Scientist: The target is the iron-sulfur cluster assembly protein CyaY from Rhodospirillales: MPLDSKTFETKAGKILHDIFEQIDDALGDIMDVDFEAGIVNIELENGSQYVINKQAPNLEIWLSSPVSGAKHFYFDEQQDSWIDTRTGEKLYDLLSNEMTSVSGTPFSLKLS

The starting design is a 76-residue minibinder: RRVLSEERRRRIYLILLDMMIEEARRLLDDGIITESQFEQIFEFFEKYGAENVQVDRNGNLWIFDGEDWIEFRLKR

Backbone model:
């Protein structure tokens, strides 16, 4: 059974807020991290931008990455994680790896 | 704390629009929507803004009214 809309909104909202807080706390001095209108936006020093938002009709989180392109994630209840619809990669792992690479600073998103 | 500049908001909008166009093109290429429906999706993006319009994996159009996502049927 797919997630219902209310559960999706709660989980997606929580994860976007968590991503914003952790990246801003750790890397906010070297990149511009923002969370407005339910959208996480990260502007790198070179002007490249990440955008992370909800795609509510599909019950997905969508990511535009200047490194890896457009990615779609659904919530997998068995893994209790947001999972790439094509590759099975976890959202937190993808972002952790990319933030480490673009910042030159070891960084890992932590499950709360 | 910092209010986003209008220029930054516009860049975010264009990124959102690009993602939705890419998905709509995939739906067209997969035969899920028609060329007429694809053109209609563009018109809705322009009219309502990319942040208020989404297309689901089945080709249905959804518009955000400020509170809820409302489904609209595209003409074939």
């Amino acid at each position: 059974m797919p997630l219902d809309s209310k559960t999706f909104e709660t989980k997606a909202g929580k994860i976007l807020h968590d991503i914003f807080e952790q990246i801003d706390d750790a890397l906010g001095d070297i990149m511009d991290v923002d969370f407005e209108a339910g959208i996480v936006n990260i502007e790198l020093e070179n002007g490249s931008q990440y955008v992370i938002n909800k795609q509510a009709p599909n019950l997905e989180i969508w990511l535009s990455s200047p490194v890896s392109g457009a990615k779609h994630f659904y919530f997998d209840e068995q893994q209790d994680s947001w999972i790439d619809t094509r590759t099975g990669e976890k959202l937190y792992d993808l972002l952790s790896n990319e933030m480490t690479s673009v910042s030159g600073t070891p960084f890992s998103l932590k499950l709360s | 704390r910092r209010v986003l500049s209008e220029e930054r908001r516009r860049r975010i909008y264009l990124i959102l629009l690009d993602m939705m166009i890419e998905e709509a093109r995939r739906l067209l290429d997969d035969g899920i929507i028609t060329e007429s429906q694809f053109e209609q999706i563009f018109e809705f993006f322009e009219k309502y803004g990319a942040e208020n319009v989404q297309v689901d994996r089945n080709g249905n159009l959804w518009i955000f009214d400020g509170e809820d996502w409302i489904e609209f049927r595209l003409k074939r």

How does it sit?

Colleague: Its first helix lies across the target's sheet, from acidic D32, E36 and E43 past V51 to W62. Its strands meet target K54 through N58. All structures and outcomes here are computed, with no experimental backing.

Scientist: Binder I12 rests against target N41 and V51. Suppose I12→V were introduced: what would happen to binding?

Colleague: Probably little, by the prediction, so I12 stays. Valine reaches both partners, suggesting the extra carbon is dispensable.

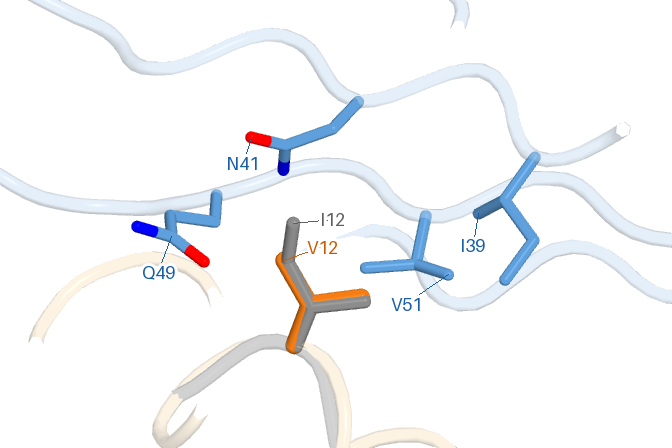
I12→V, with the old side chain gray, the new one orange, and target I39, N41, Q49 and V51 blue. Dashes in these pictures mark polar contacts in a single prediction; the description keeps to bonds found in a majority of the models.

Scientist: Binder L4, in a loop, touches target D34 and E36. How does L4→M affect the bound state?

Colleague: Its modelled stability is essentially unaltered, and L4 stays. Methionine, also flexible and nonpolar, covers the same residues.

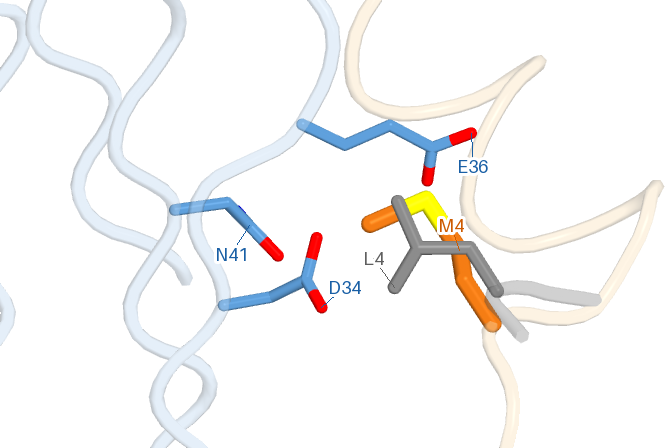
L4→M beside target D34, E36 and N41.

Scientist: Binder R2 grazes target D34 near L4, while on the helix E22 grazes target A70 and E23 meets target W62. After R2→I + L4→N + E22→F + E23→Q, does the binder attach better?

Colleague: No, it is predicted to attach far less well. Only Q23 retains its partner, and binder R8 loses its salt bridge to target E43. A loosened opening loop may contribute.

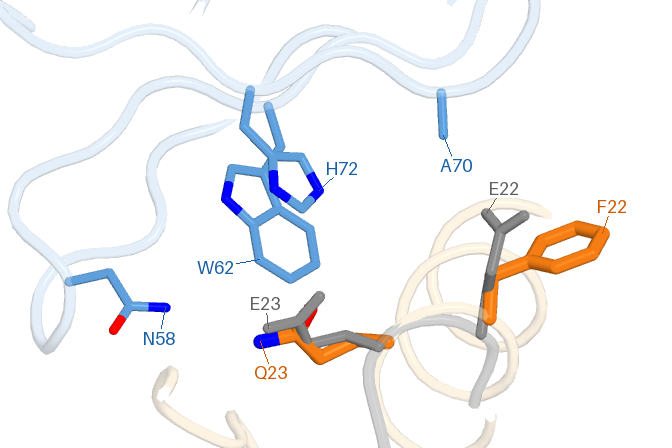
E23→Q and E22→F near target W62, A70 and H72.

Scientist: If E23→D alone were made, against target W62, would binding suffer?

Colleague: No, it is expected to hold steady, and E23 stays. Aspartate still reaches the ring, so length seems unimportant here.

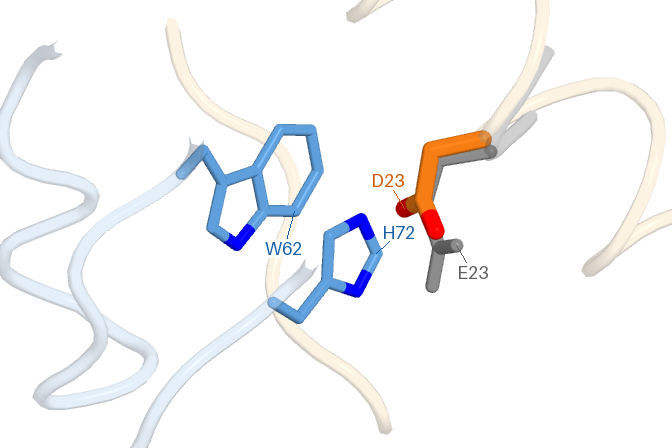
E23→D beside target W62 and H72.

Scientist: Binder L16 touches target V51 and N53, M19 touches target W62 and S64, and R57 engages target N58 and E60. Is L4→G + L16→I + M19→P + R57→E stronger or weaker than the running best?

Colleague: Much weaker, as modelled. G4 disengages, P19 loses target S64, and E57 faces like-charged target E60, although I16 adds target I39. Charge repulsion and a proline disrupting the helix are plausible causes.

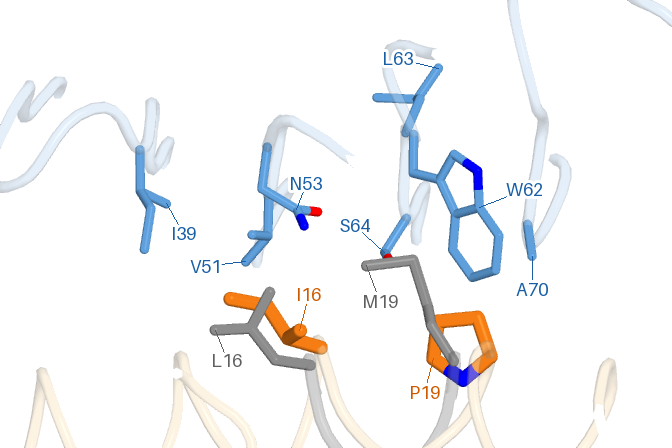
M19→P and L16→I near target I39, V51, N53 and W62.

Scientist: Binder R8 bonds to target D32, N41 and E43, and R11 to E43. I15 touches target Q49 and V51, and Q54 hydrogen-bonds to the target backbone at K54 and A56. What would R8→T + R11→N + I15→N + Q54→H do?

Colleague: Predicted binding weakens. The salt bridges and those backbone bonds disappear. New hydrogen bonds, from N15 to target Q49 and S64 and from H54 to target Q55 and N58, apparently cannot compensate.

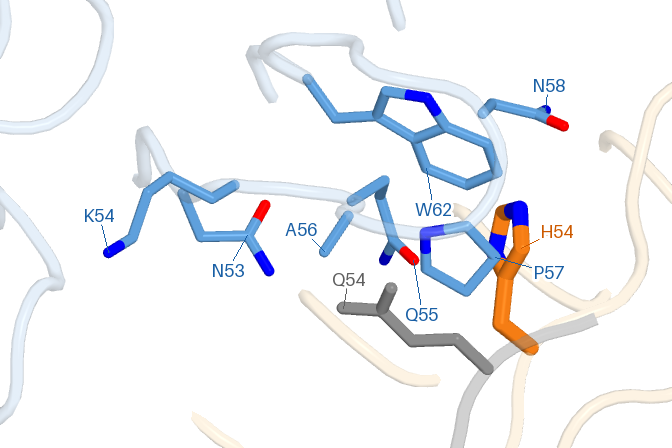
Q54→H among target Q55, P57, N58 and W62.

Scientist: Binder R9 pairs with target E36, and strand residue D56 skims target P57 and N58. How would you characterise R9→N + I12→L + I15→V + D56→S?

Colleague: The modelled complex is greatly destabilised. S56 meets target P57, but the E36 bridge goes, V15 loses target Q49, and L12 and L16 shift toward target I39. The helix may sit less well, though no change is isolated.

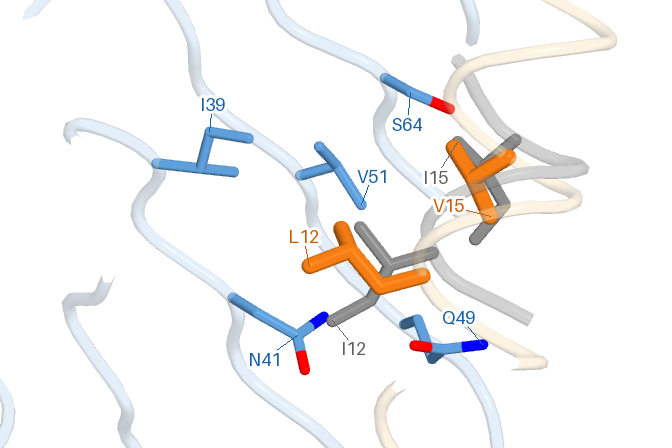
I12→L and I15→V near target I39, Q49 and V51.

Scientist: Binder R26, further along the helix, has no lasting partner. Does L4→I + R9→M + E22→F + R26→E improve attachment?

Colleague: No, computed attachment is much poorer. I4 retains its contacts and E26 pairs with target R86, but F22 finds nothing and M9 touches target E36 without a charge. That lost pairing may matter, though the contacts hardly explain so large a drop.

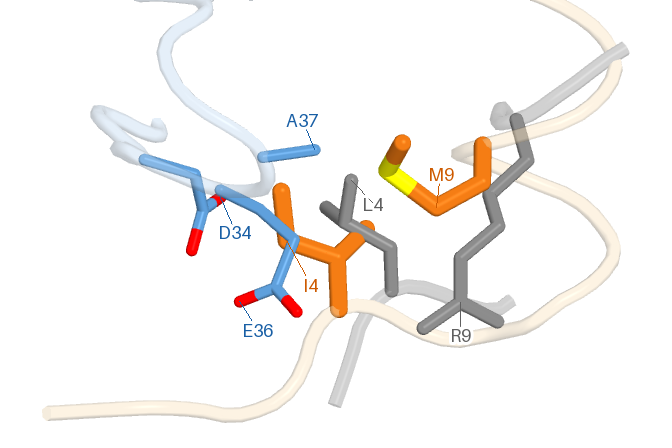
L4→I and R9→M beside target D34, E36 and A37.

Scientist: Binder R1 and E6 lack steady partners, whereas R8 and R57 form salt bridges. Would binding suffer with R1→S + E6→P + R8→E + R57→K?

Colleague: No, predicted binding improves, and this mutant becomes the running best. E8 disengages and K57 keeps only a backbone bond to target N58. However, binder S1, Y13 and M19 gain target F20, I39 and L63, respectively. Better nonpolar contact may outweigh the lost bridges, and proline may suit the helix's start, but no single change can take credit.

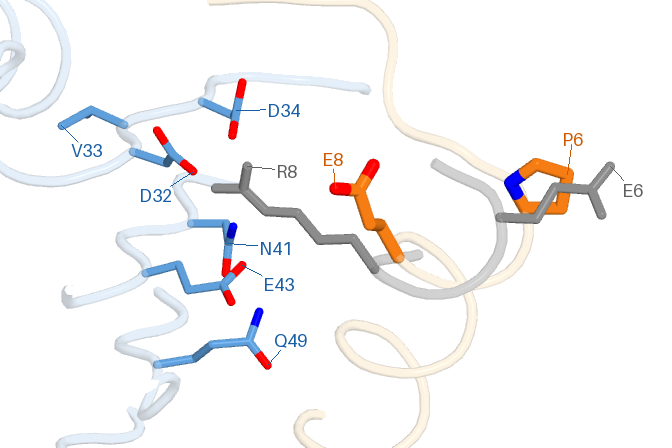
R8→E and E6→P near target D32, N41 and E43.

Scientist: In this design, binder L4 still touches target D34 and E36. Is L4→H stronger or weaker?

Colleague: Weaker, by the prediction. Histidine hydrogen-bonds to D34 but leaves E36, and binder E8 sits near like-charged target D32. A polar ring perhaps seats the loop less well.

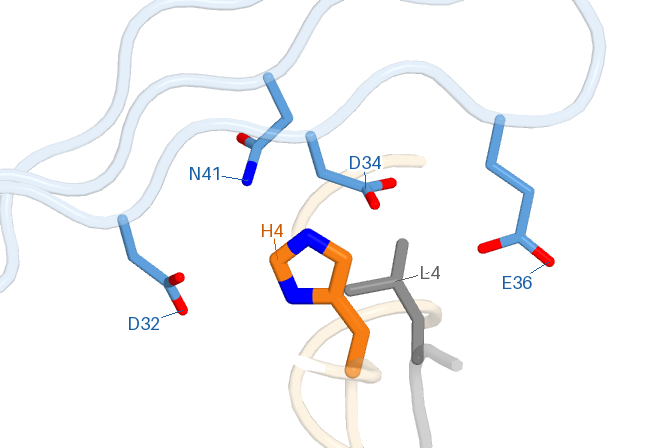
L4→H beside target D32, D34 and E36.

Scientist: Binder R2 now pairs with target D32, and R11 with target E43. E23 meets target W62, and V55's backbone bonds to target N58. What would follow from R2→F + R11→I + E23→S + V55→I?

Colleague: Binding is expected to weaken. S23 and I55 preserve their contacts, but both salt bridges vanish. This acidic patch probably prefers positive partners to hydrophobic ones.

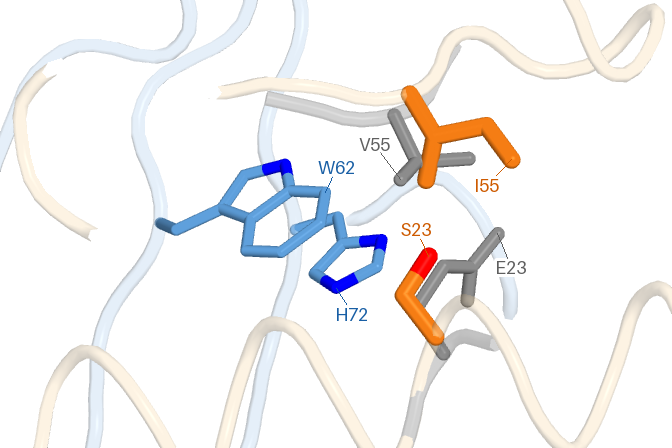
E23→S and V55→I with target W62 and H72.

Scientist: Binder M19 now nestles among target W62, L63, S64 and A70. D56 grazes target N58, and W69 covers target A56 and P57. What is the impact of L4→H + M19→H + D56→Y + W69→Q?

Colleague: The computed bound state is destabilised. H19 hydrogen-bonds to target S64 and H72 but loses L63, and Q69 lets go, while Y56 reaches P57. Lost nonpolar contact may contribute, though L4→H is unfavorable even alone.

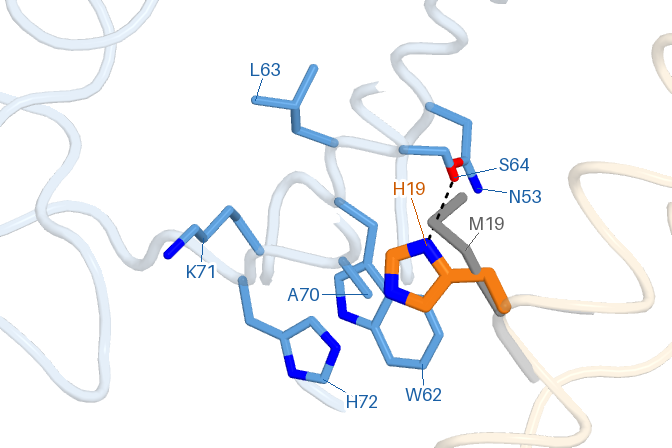
M19→H among target W62, L63, S64 and H72.

Scientist: Binder S1 lies against target F20. Does S1→Y + I12→Y + M19→H + Q54→H attach better?

Colleague: No, far less well in the model. Y1 leaves F20, H19 again loses target L63, H54 loses the backbone bonds, and binder L4 comes off its partners. Y12 adds target I39, but these bulky rings may collectively disturb the fit.

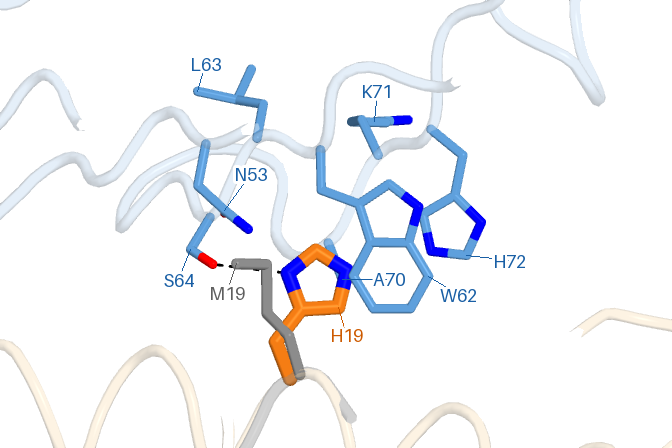
M19→H near target W62, S64, A70 and H72.

Scientist: Would R9→K + I12→S + M19→D + D56→A hurt binding, given the old residues' contacts with target E36, V51, W62 and N58?

Colleague: Yes, predicted binding suffers. K9 keeps the salt bridge and A56 meets target P57, but S12 scarcely reaches the sheet and D19 retains only target W62. Short polar side chains probably cover this surface poorly.

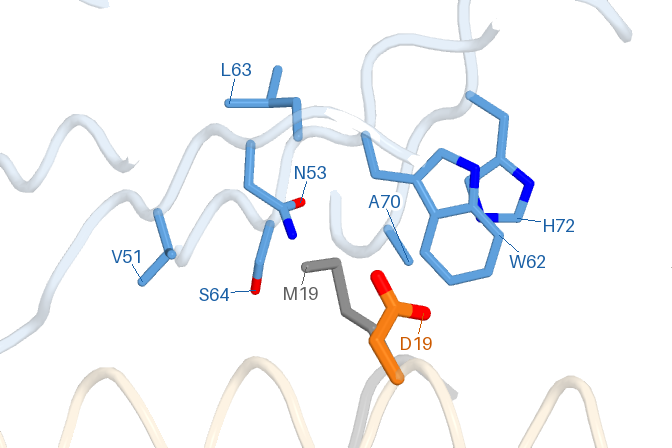
M19→D among target W62, L63, S64 and A70.

Scientist: Binder I12 still meets target N41 and V51. Is I12→V stronger or weaker in this background?

Colleague: Neither; modelled binding is about equivalent, so I12 stays. Valine again holds both partners, which seems sufficient even though binder L4 loses target E36.

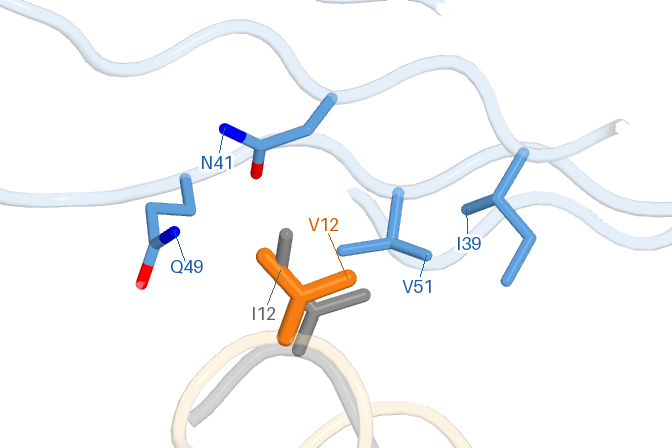
I12→V beside target N41 and V51.

Scientist: Binder S1 touches target F20 and helix residue M20 touches target W62, while P6 and I70 have no regular partners. What would S1→R + P6→E + M20→L + I70→V do?

Colleague: It is predicted to weaken binding. R1 only brushes F20, and L20 only brushes W62, so either loss could be responsible.

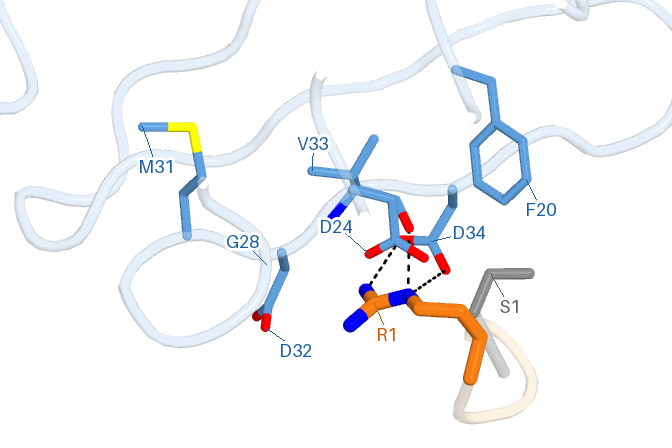
S1→R near target F20, D24 and G28.

Scientist: How does M20→V alone, beside target W62, affect the bound state?

Colleague: It is destabilised in the model. Valine hardly reaches the ring, and binder M19 loses target L63. Methionine's length probably helps seat this stretch of helix.

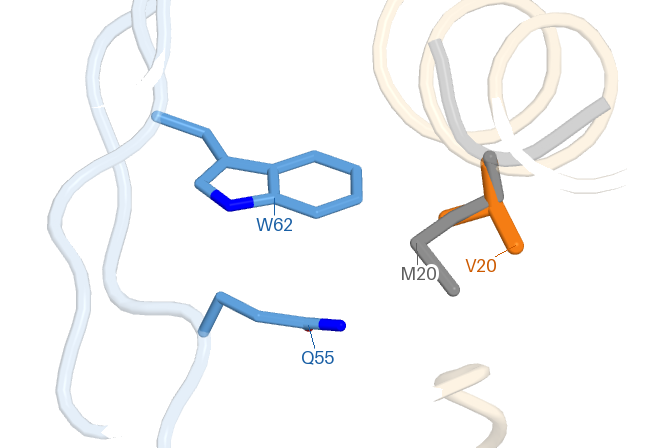
M20→V beside target Q55 and W62.

Scientist: Binder D56 makes only glancing contact with target N58. Does the binder attach better after D56→S?

Colleague: Yes, it is predicted to attach far better, and this mutant becomes the running best. Serine itself only skims target P57 and N58. But binder K57 now lies against target E60, and binder W62 against target A56, although binder W69 leaves P57. Removing a negative charge near E60 may let this region settle. Earlier mutants lacking D56, including one with serine, carry other changes that could mask the benefit.

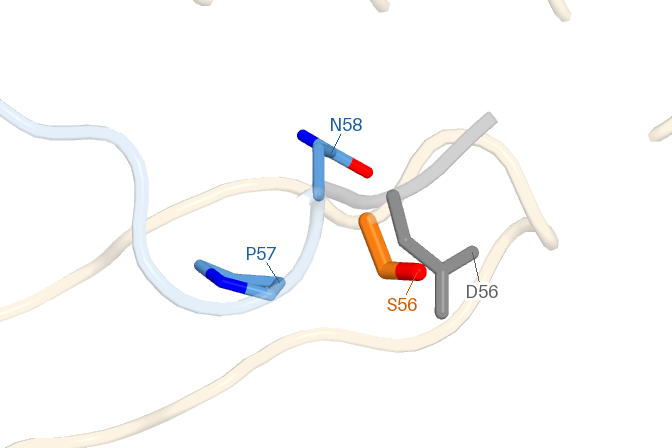
D56→S beside target P57 and N58.

Scientist: Binder I12 and L16 cover the target's sheet around V51, and E23 meets target W62. Would binding suffer with I12→K + L16→I + E23→S + S56→D?

Colleague: Yes, severely, by the prediction. No reliable bound arrangement emerges, so contacts cannot explain it. Burying a lysine and restoring the aspartate are both plausible causes.

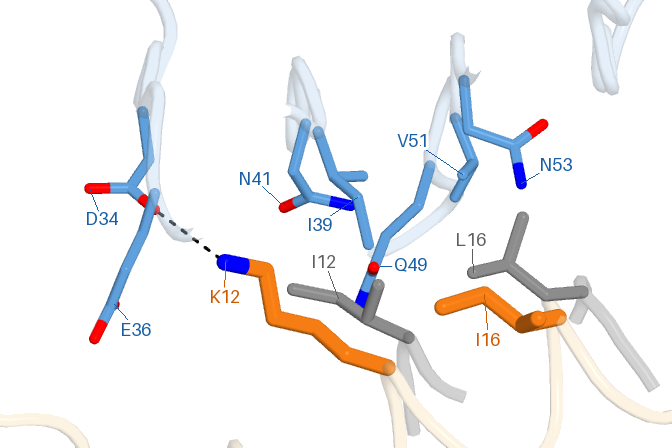
I12→K and L16→I with target I39, N41, V51 and N53.

Scientist: Which design is best overall?

Colleague: The one carrying R1→S + E6→P + R8→E + D56→S + R57→K, with a confidently modelled interface and far better predicted binding than the start: SRVLSPEERRRIYLILLDMMIEEARRLLDDGIITESQFEQIFEFFEKYGAENVQVSKNGNLWIFDGEDWIEFRLKR

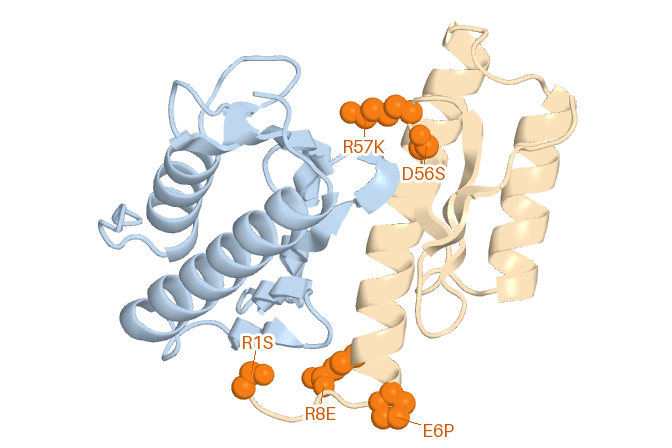
The final complex, with the target pale blue, the binder pale orange, and side chains differing from the start as orange spheres.

Scientist: What does this target want from a binder?

Colleague: The predictions favor a nonpolar helix face. Isoleucine or valine at binder position 12, with Y13, I15 and L16, covers the sheet around target I39 and V51. M19 fits between target W62 and A70, and methionine is preferred at 20, despite lacking a steady contact in the final complex. Position 23 accepts glutamate or aspartate.

Toward the acidic edge, they favor leucine or methionine at binder position 4. They probably also favor serine at 1 and a positive residue at 9 facing target E36, though that evidence comes from combined changes. The binder's R8 salt bridges appear dispensable.

Around target P57, the favored arrangement has binder Q54 bonding to the target backbone, K57 pairing with target E60, and neutral serine at 56, the clearest single gain.

The predictions argue against aspartate at 56, histidine at 4 and valine at 20. Less certainly, they disfavor polar or bulky residues at 12, proline or polar residues at 19, and a negative charge facing target E60.